Mutating a minibinder against a DUF542 domain-containing protein

The chemical problem at this site was to cover a largely helical surface that mixed leucines, prolines and tyrosines with polar and charged side chains, which are costly to bury without a partner. The target was a DUF542 domain-containing protein from unclassified Chitinophagaceae, and the binder was a 68-residue minibinder.

Target sequence: MFLQPFQISRKSLVADIVANDYRTAEVFRKHGIGYCCGGKWPMEIACEMQGVNSEVLQKELEIATRTNQLSNLLDFADCDTDFVIDYIVNVHHRYLKKSLSTTQEMLVDFTNEHVKKFTYLNEVESQFDILVNELNTALQQEEEVIFPYIRHLAHAYKHKEPYAALLIKTLRKPLADTMGNGHETVSGIIMSIRKLTGNYIPPEKVCISHKVVMAKLKELDNDLMQHLNLEQSILIPRAIAIEQELVGT

Starting binder: SYPQELLNQTQADVEEYLRSGDESKRQPLYDRVKLLRNWLKFQQRQGQATPDTPEQIAIAERLMEQLQ

This is the structural model for those sequences.
């Protein structure tokens, strides 16, 4: 257990709130409240200056700082296929749909202000833009085609449906190629961003905005690794096992 | 080709559903047709469509309409 947690108060300085938990930066940015150079104000004063209700903001900050580790309580190998797919869509896909655009905006704003000093930010932004495009495409393909295919495999296996062999012969190879290529591309981009950022460790003596950007990129990387692990270690092997049993190698 | 064979089998299964009225078949058939339609559209977006793909999509969409 760690020390007594920092408690968010309307009288707390905005910069101190963000320094204690970088996830609060997104809440302040959403409401137009500066947390770097302008973070010297108590939250209630910053809210007044922006016309924001400080009680509403404090509730949003408290929600943003909650910790939830539900995935540590599940043994996904024991969960049925529909549940694993629903978990990926409702936890990981939902996270990405919210976080990709927010992180992209944050990077653009930060790079515009700091690229002269930290030239590597141009390449980080470029790699992140490619990642957003690849992930948005991958999520759509998974939700519209790949995951429905895997659901049909599980159903056809359970109920011995006669169409199953033809379904596999039609879709197995093109979908396996698509998913494998997507995973390789995304993994390669993440490795590039890790290298460019020194594994999300900011340079010494940087502003809080720099630390916030690195923390957000690290959070996204961690979520994506859990997301890809469920696909690579649970869904794909399970689908392959069904395909091999129903049609063969 | 396998896409055409799967579509033909699915069309036959839809016709049997319409004749039998076995309502337990409706949603599984709709979901299967939707998967095939979505996959064919995905092939178009990837530049991997065949000359048959547009007609195959049209057939799938008509089957979905028959299934609601």
């Amino acid at each position: 257990m760690f020390l007594q947690p920092f408690q968010i108060s309307r009288k707390s300085l905005v910069a101190d709130i963000v320094a204690n938990d970088y996830r609060t930066a997104e809440v302040f940015r959403k409401h137009g409240i500066g947390y770097c150079c302008g973070g010297k104000w108590p939250m209630e004063i910053a809210c007044e200056m922006q016309g924001v209700n400080s009680e509403v903001l404090q509730k949003e900050l408290e929600i943003a700082t909650r910790t939830n580790q539900l995935s540590n309580l599940l043994d996904f190998a024991d969960c049925d296929t529909d549940f694993v797919i629903d978990y990926i869509v409702n936890v990981h896909h939902r996270y990405l749909k919210k976080s990709l655009s927010t992180t992209q905006e944050m990077l653009v704003d930060f790079t515009n202000e700091h690229v002269k000093k930290f030239t590597y930010l141009n390449e980080v932004e470029s790699q992140f833009d490619i990642l957003v495009n690849e992930l948005n495409t991958a999520l759509q393909q998974e939700e519209e085609v790949i995951f429905p295919y895997i659901r049909h495999l599980a159903h056809a296996y359970k109920h011995k449906e006669p169409y199953a062999a033809l379904l596999i012969k039609t879709l197995r190879k093109p979908l396996a190629d698509t998913m494998g290529n997507g995973h390789e591309t995304v993994s390669g981009i993440i490795m590039s961003i890790r290298k460019l950022t020194g594994n999300y460790i900011p340079p010494e003596k940087v502003c809080i905005s720099h630390k916030v950007v690195m923390a957000k990129l690290k959070e996204l990387d961690n979520d994506l690794m859990q997301h890809l692990n469920l696909e690579q270690s649970i869904l794909i092997p399970r689908a392959i096992a069904i395909e091999q049993e129903l049609v063969g190698t | 080709s396998y896409p055409q064979e799967l579509l033909n089998q699915t069309q036959a299964d839809v016709e049997e559903y319409l004749r039998s009225g076995d309502e337990s078949k409706r949603q599984p058939l709709y979901d299967r047709v939707k998967l095939l339609r979505n996959w064919l559209k995905f092939q178009q977006r990837q530049g991997q469509a065949t000359p048959d793909t547009p007609e195959q999509i049209a057939i799938a969409e008509r089957l979905m309409e028959q299934l609601q």

Nothing was measured at the bench; all structures and outcomes were computed predictions. Each trial mutated the incumbent, the best design so far, and was compared with it. Below, residues numbered up to 68 belong to the binder, and higher numbers to the target.

1. Y2S/D31N changed Tyr2, a loop residue lying against the target's Lys169 and Thr170, and Asp31 in helix 2, which shared a backbone hydrogen bond with His152. The binder ended up with worse predicted binding. Ser2 kept the tyrosine's contacts while Asn31 only grazed His152, but neither mutation could be blamed separately.

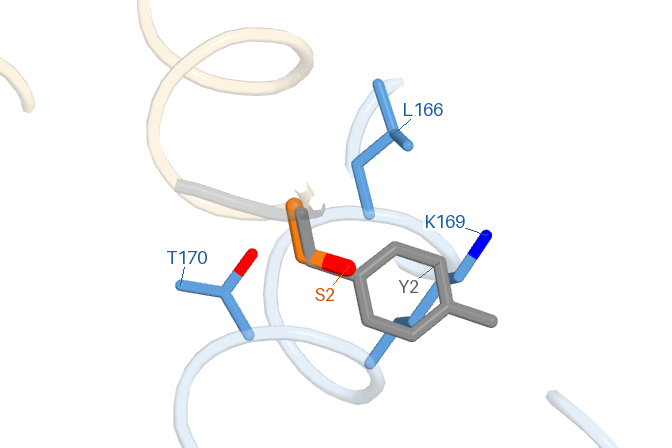
Y2S beside Leu166, Lys169 and Thr170, with the old side chain gray, the new one orange and target residues blue. Each close-up shows one of several predicted models, with close polar atoms joined by dashes; the description keeps to bonds found in a majority of the models.

2. E5N/L35K replaced Glu5 in helix 1, which touched Leu166, and Leu35 in helix 2, which nestled among Val145, Pro148, Tyr149, His152 and Leu171. For predicted binding, the pair was severely detrimental. The variant could not be placed reliably, plausibly because lysine brought a charge into a largely nonpolar patch.

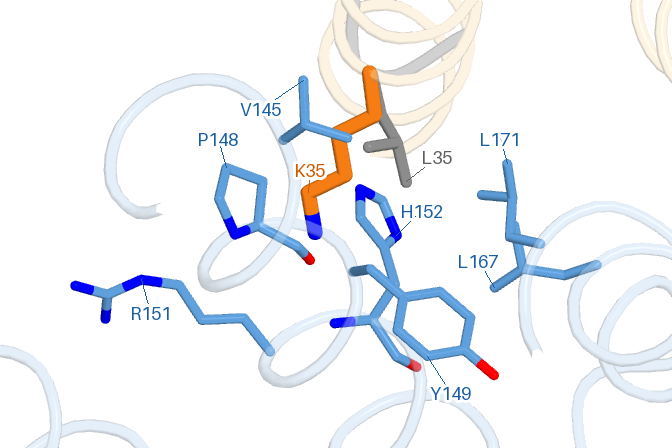
L35K overlaid on the earlier design's pose, near target Val145, Pro148, Tyr149 and Leu171.

3. P28N replaced a helix 2 proline that only brushed His152. In this variant, the binder's modelled hold was stronger, and it became the incumbent. Asn28 hydrogen-bonded to Tyr163, and Gln9 settled against Tyr163 and Leu166, although Leu35 left His152. The amide probably helped by supplying a polar partner that proline could not.

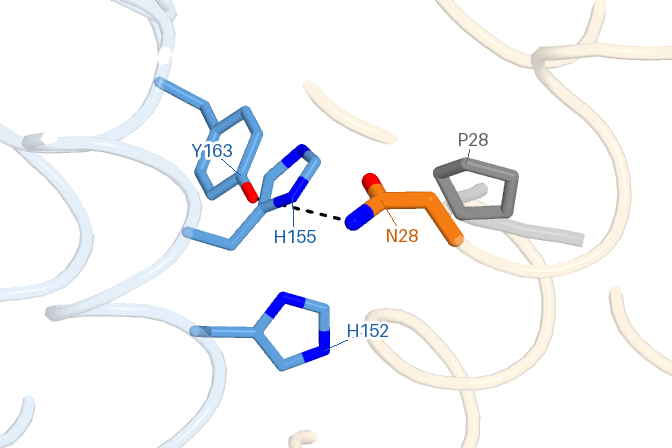
P28N with target His152, His155 and Tyr163.

4. P3L changed Pro3, which rested on Thr170 at the start of helix 1. As a result, predicted affinity was neither gained nor lost, and the incumbent stayed. Leu3 still met Thr170, while Trp39 traded Thr170 for Leu175, apparently an even exchange.

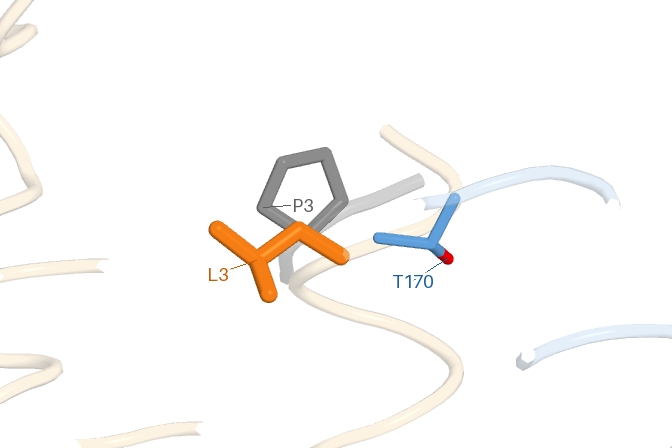
P3L beside target Thr170.

5. P3F put an aromatic ring in place of the same proline against Thr170. The binder was predicted to end up binding about as well as before. Phe3 kept that contact, Asn28 reached His155, Gln9 left Leu166, and Trp39 again exchanged Thr170 for Leu175. Extra bulk at position 3 seemed to offer little.

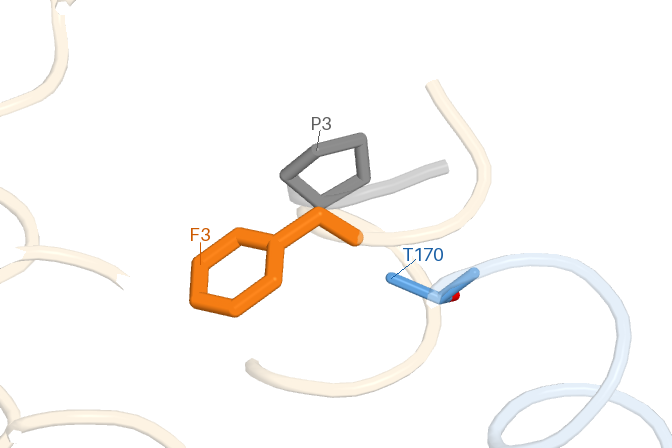
P3F beside target Thr170.

6. R32L removed the charge of Arg32, which lay along His152 and Tyr163 from helix 2. As far as computed binding went, it was neutral. Leu32 kept both neighbours and added Leu167 and a backbone hydrogen bond to His152. Losses elsewhere may have offset this, since Tyr2 left Leu166 and Gln9 left both Tyr163 and Leu166.

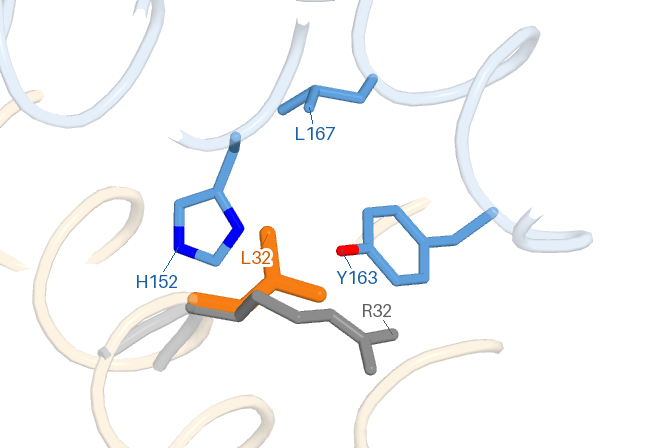
R32L with target His152, Tyr163 and Leu167.

7. L35S shortened the leucine seated among Val145, Pro148, Tyr149 and Leu171. In this variant, the predicted hold was far weaker, and no dependable binding mode emerged. This lone mutation suggested that Leu35 was an anchor, covering nonpolar surface that a small, polar serine could not.

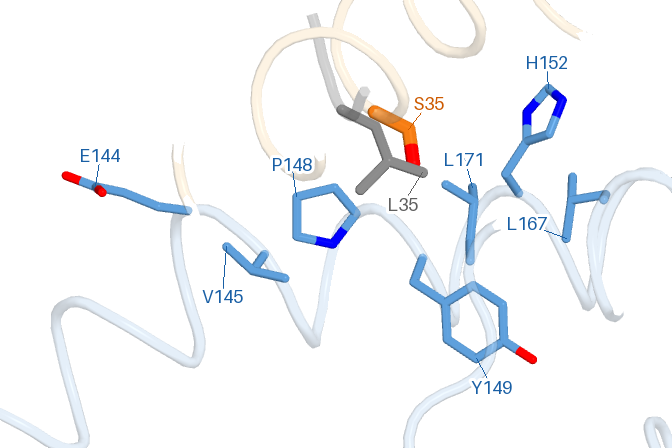
L35S amid target Val145, Pro148, Tyr149 and Leu171.

8. Y2D/F42M replaced Tyr2, which contacted Leu166, Lys169 and Thr170, and Phe42 in helix 2, which leaned on Gln141. As a result, predicted affinity was gained, and both mutations joined P28N in the incumbent. Met42 reached Val145 as well as Gln141. Asp2 only skimmed Thr170, losing the backbone hydrogen bond there, and Ser1 replaced Pro3 against that threonine. Flexible methionine may have fitted better, but the credit could not be divided.

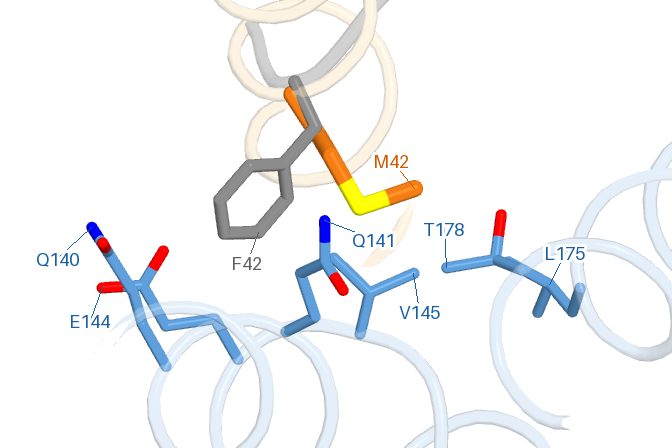
F42M near target Gln141, Glu144, Val145 and Thr178.

9. L35M put an unbranched side chain where leucine met Val145, Pro148, Tyr149 and Leu171. Predicted binding ended up about the same, so leucine stayed. Met35 exchanged Val145 for His152, Met42 also left Val145, and Asn28 switched its hydrogen bond from Tyr163 to His152. Methionine presumably preserved enough nonpolar coverage.

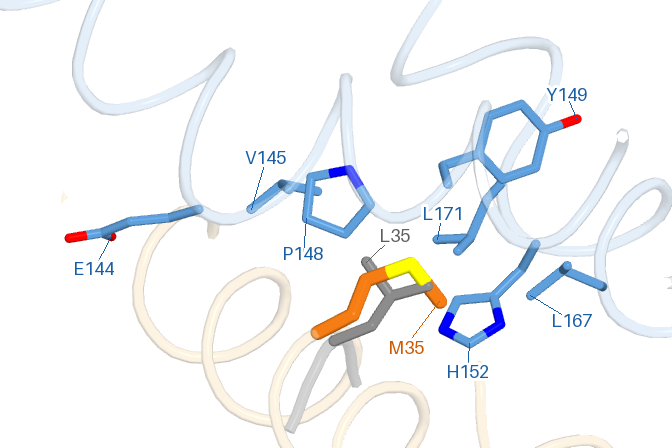
L35M amid target Pro148, Tyr149, His152 and Leu171.

10. N38K/W39M altered two helix 2 residues: Asn38, which touched Glu144 and hydrogen-bonded to its backbone, and Trp39, which spanned Val145, Thr170, Leu171 and Pro174. For modelled binding, the pair was highly detrimental. No trustworthy placement remained, and losing the amide, the broad ring or both could have been responsible.

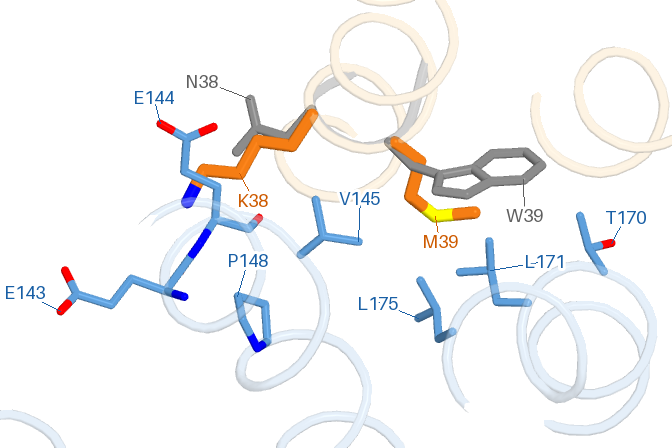
N38K/W39M overlaid on the earlier design's pose, near target Glu144, Val145, Thr170 and Leu171.

11. R45N/Q46E, farther along helix 2, replaced Arg45, salt-bridged to Glu144, and Gln46, which scarcely reached Gln141 and Thr178. The variant's expected hold was essentially unchanged. Asn45 made no lasting contact, while Glu46 hydrogen-bonded to Gln141. Either the salt bridge contributed little or the new bond compensated.

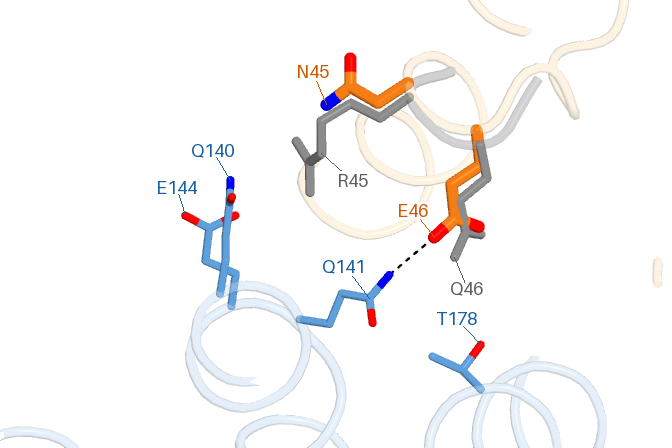
R45N/Q46E with target Gln140, Gln141, Glu144 and Thr178.

12. R32Y/M42T changed Arg32, against His152 and Tyr163, and Met42, against Gln141 and Val145. As a result, much predicted affinity was lost. Tyr32 made the same contacts as the tolerated Leu32, Thr42 hardly reached its neighbours, and Asn28 lost its bond to Tyr163. Threonine may have been too short, although tyrosine could also have disturbed Asn28.

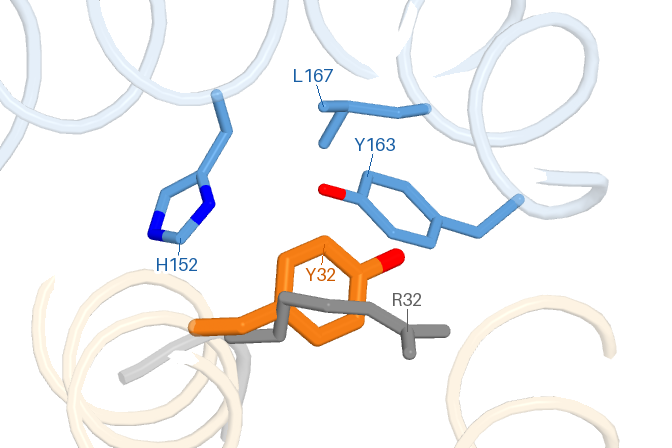
R32Y with target His152, Tyr163 and Leu167.

13. E5W/L6F enlarged two helix 1 residues: Glu5, which touched Leu166 and formed a salt bridge with Lys169, and Leu6, which sat against Leu166, Leu167 and Thr170. The binder ended up with far worse predicted binding. Both rings kept those neighbours, but the salt bridge vanished, and Asp2 replaced Ser1 against Thr170, adding a backbone hydrogen bond. The rings may have fitted this surface poorly.

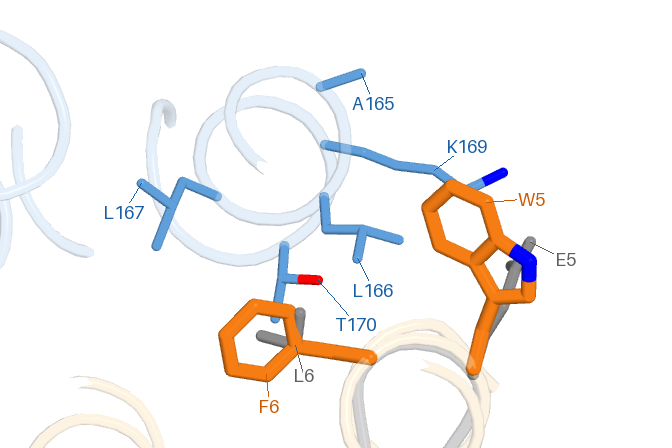
E5W/L6F near target Leu166, Leu167, Lys169 and Thr170.

14. L6W changed only the leucine facing Leu166, Leu167 and Thr170. As far as predicted binding went, it was detrimental. Trp6 kept Leu167 and Thr170 but traded Leu166 for Leu171, suggesting that a large ring could not sit where leucine had.

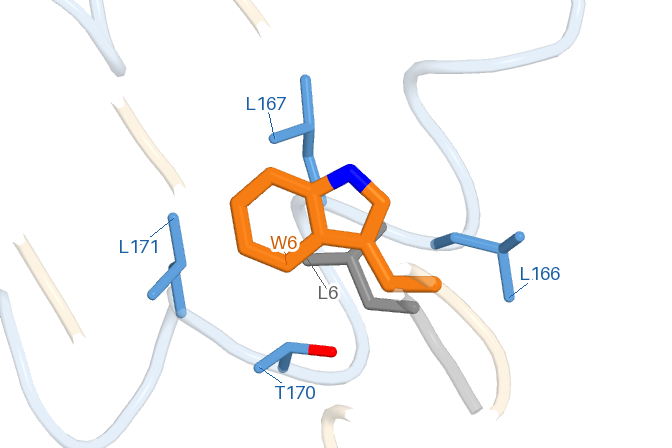
L6W with target Leu166, Leu167, Thr170 and Leu171.

15. L6I/W39R changed that same leucine along with the tryptophan covering Val145, Thr170, Leu171 and Pro174. In this variant, the computed hold was far weaker, and the binder's position became uncertain. A charge on mostly nonpolar surface was a likely cause, though isoleucine may have contributed.

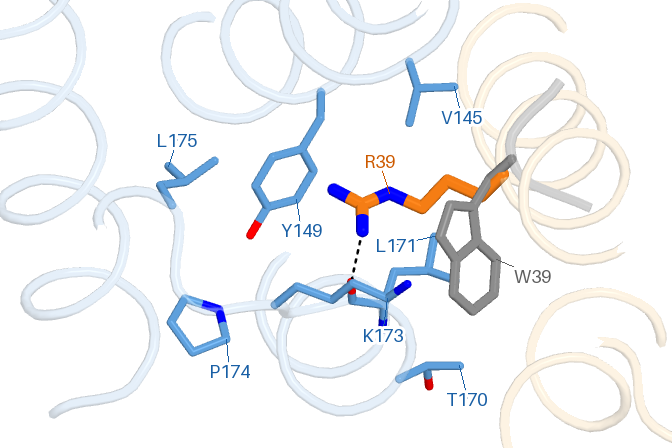
W39R near target Val145, Thr170, Leu171 and Pro174.

16. L35I moved the branch point of the side chain contacting Val145, Pro148, Tyr149 and Leu171. As a result, predicted affinity was lost. Ile35 reached only Pro148 and His152, Met42 left Val145, and Asn28 gained a hydrogen bond to His152. Branching near the backbone apparently denied isoleucine the reach of leucine or methionine.

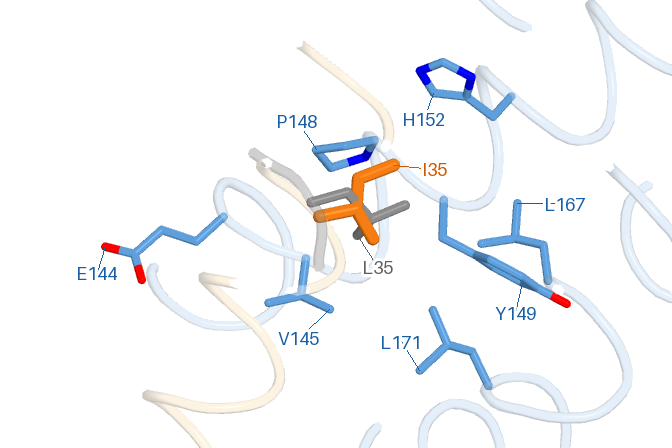
L35I amid target Val145, Pro148, Tyr149 and His152.

17. E5M/D31L removed two acids: Glu5, which met Leu166 and paired with Lys169, and Asp31, by then only glancing off His152. Modelled binding ended up about as good as before. Met5 kept Leu166 without the salt bridge, and Leu31 remained marginal, so neither charge appeared essential.

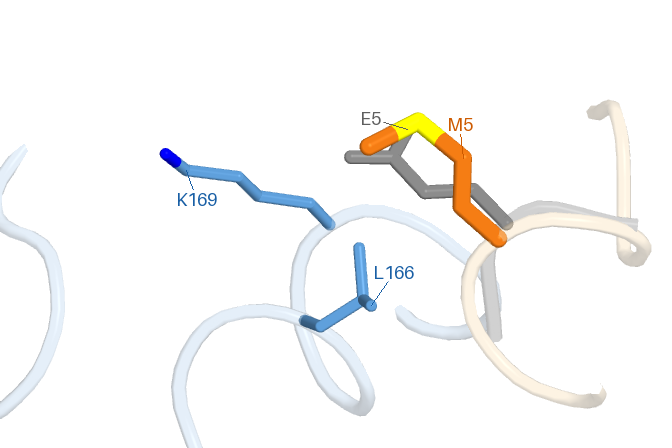
E5M beside target Leu166 and Lys169.

18. N38K/R45N replaced both partners of Glu144: Asn38, bonded to its backbone, and Arg45, paired with its charge. For predicted binding, this was severely detrimental, leaving no credible arrangement of the complex. Because R45N had been tolerated alongside Q46E, suspicion fell on N38K, although losing both partners together might have mattered.

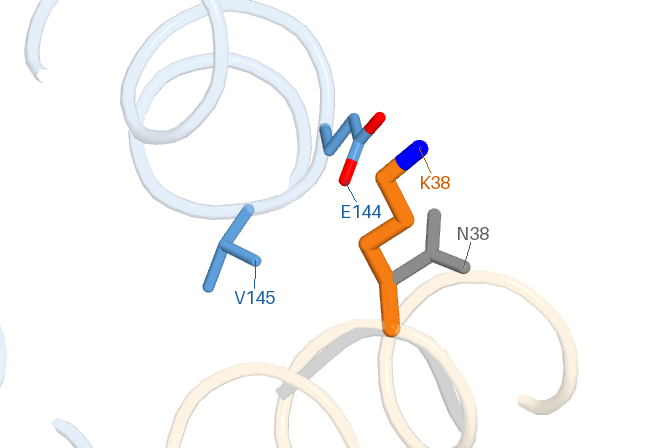
N38K overlaid on the earlier design's pose, beside target Glu144 and Val145.

The best design was the incumbent from trial 8, carrying Y2D/P28N/F42M. It was predicted to bind far better than the start, with a confidently modelled interface.

Final binder: SDPQELLNQTQADVEEYLRSGDESKRQNLYDRVKLLRNWLKMQQRQGQATPDTPEQIAIAERLMEQLQ

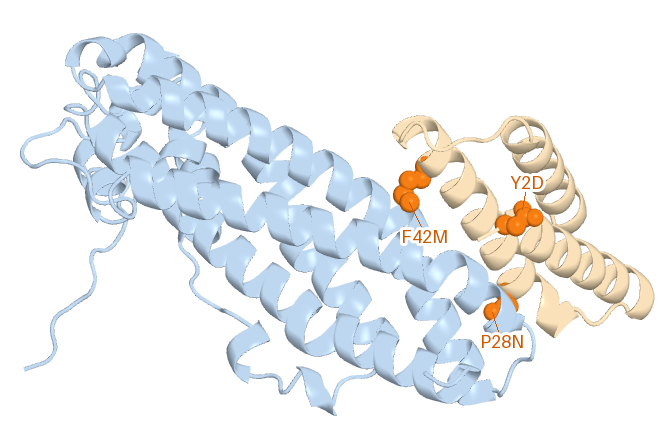
The whole final complex, with the target pale blue, the binder pale orange and side chains differing from the start as orange spheres.

Against this target, the predictions favored a closely fitted nonpolar centre. Binder position 35 needed leucine or methionine to reach the target's Pro148, Tyr149 and Leu171. Leu6 suited the surface around Leu166 and Leu167, and Trp39 seemed important across Val145, Leu171 and Pro174, though it was only changed in pairs. Around that centre, they favored Asn28 as a hydrogen-bond partner for Tyr163 and, again on paired evidence, Asn38 at the Glu144 backbone and Met42 against Gln141 and Val145.

Positions 3, 5, 31, 32, 45 and 46 accepted some substitutions without benefit, and neither salt bridge looked indispensable. The predictions argued against serine or isoleucine at 35 and aromatic bulk at 6 and, less directly, against positive charge at 35, 38 or 39 and a short polar side chain at 42.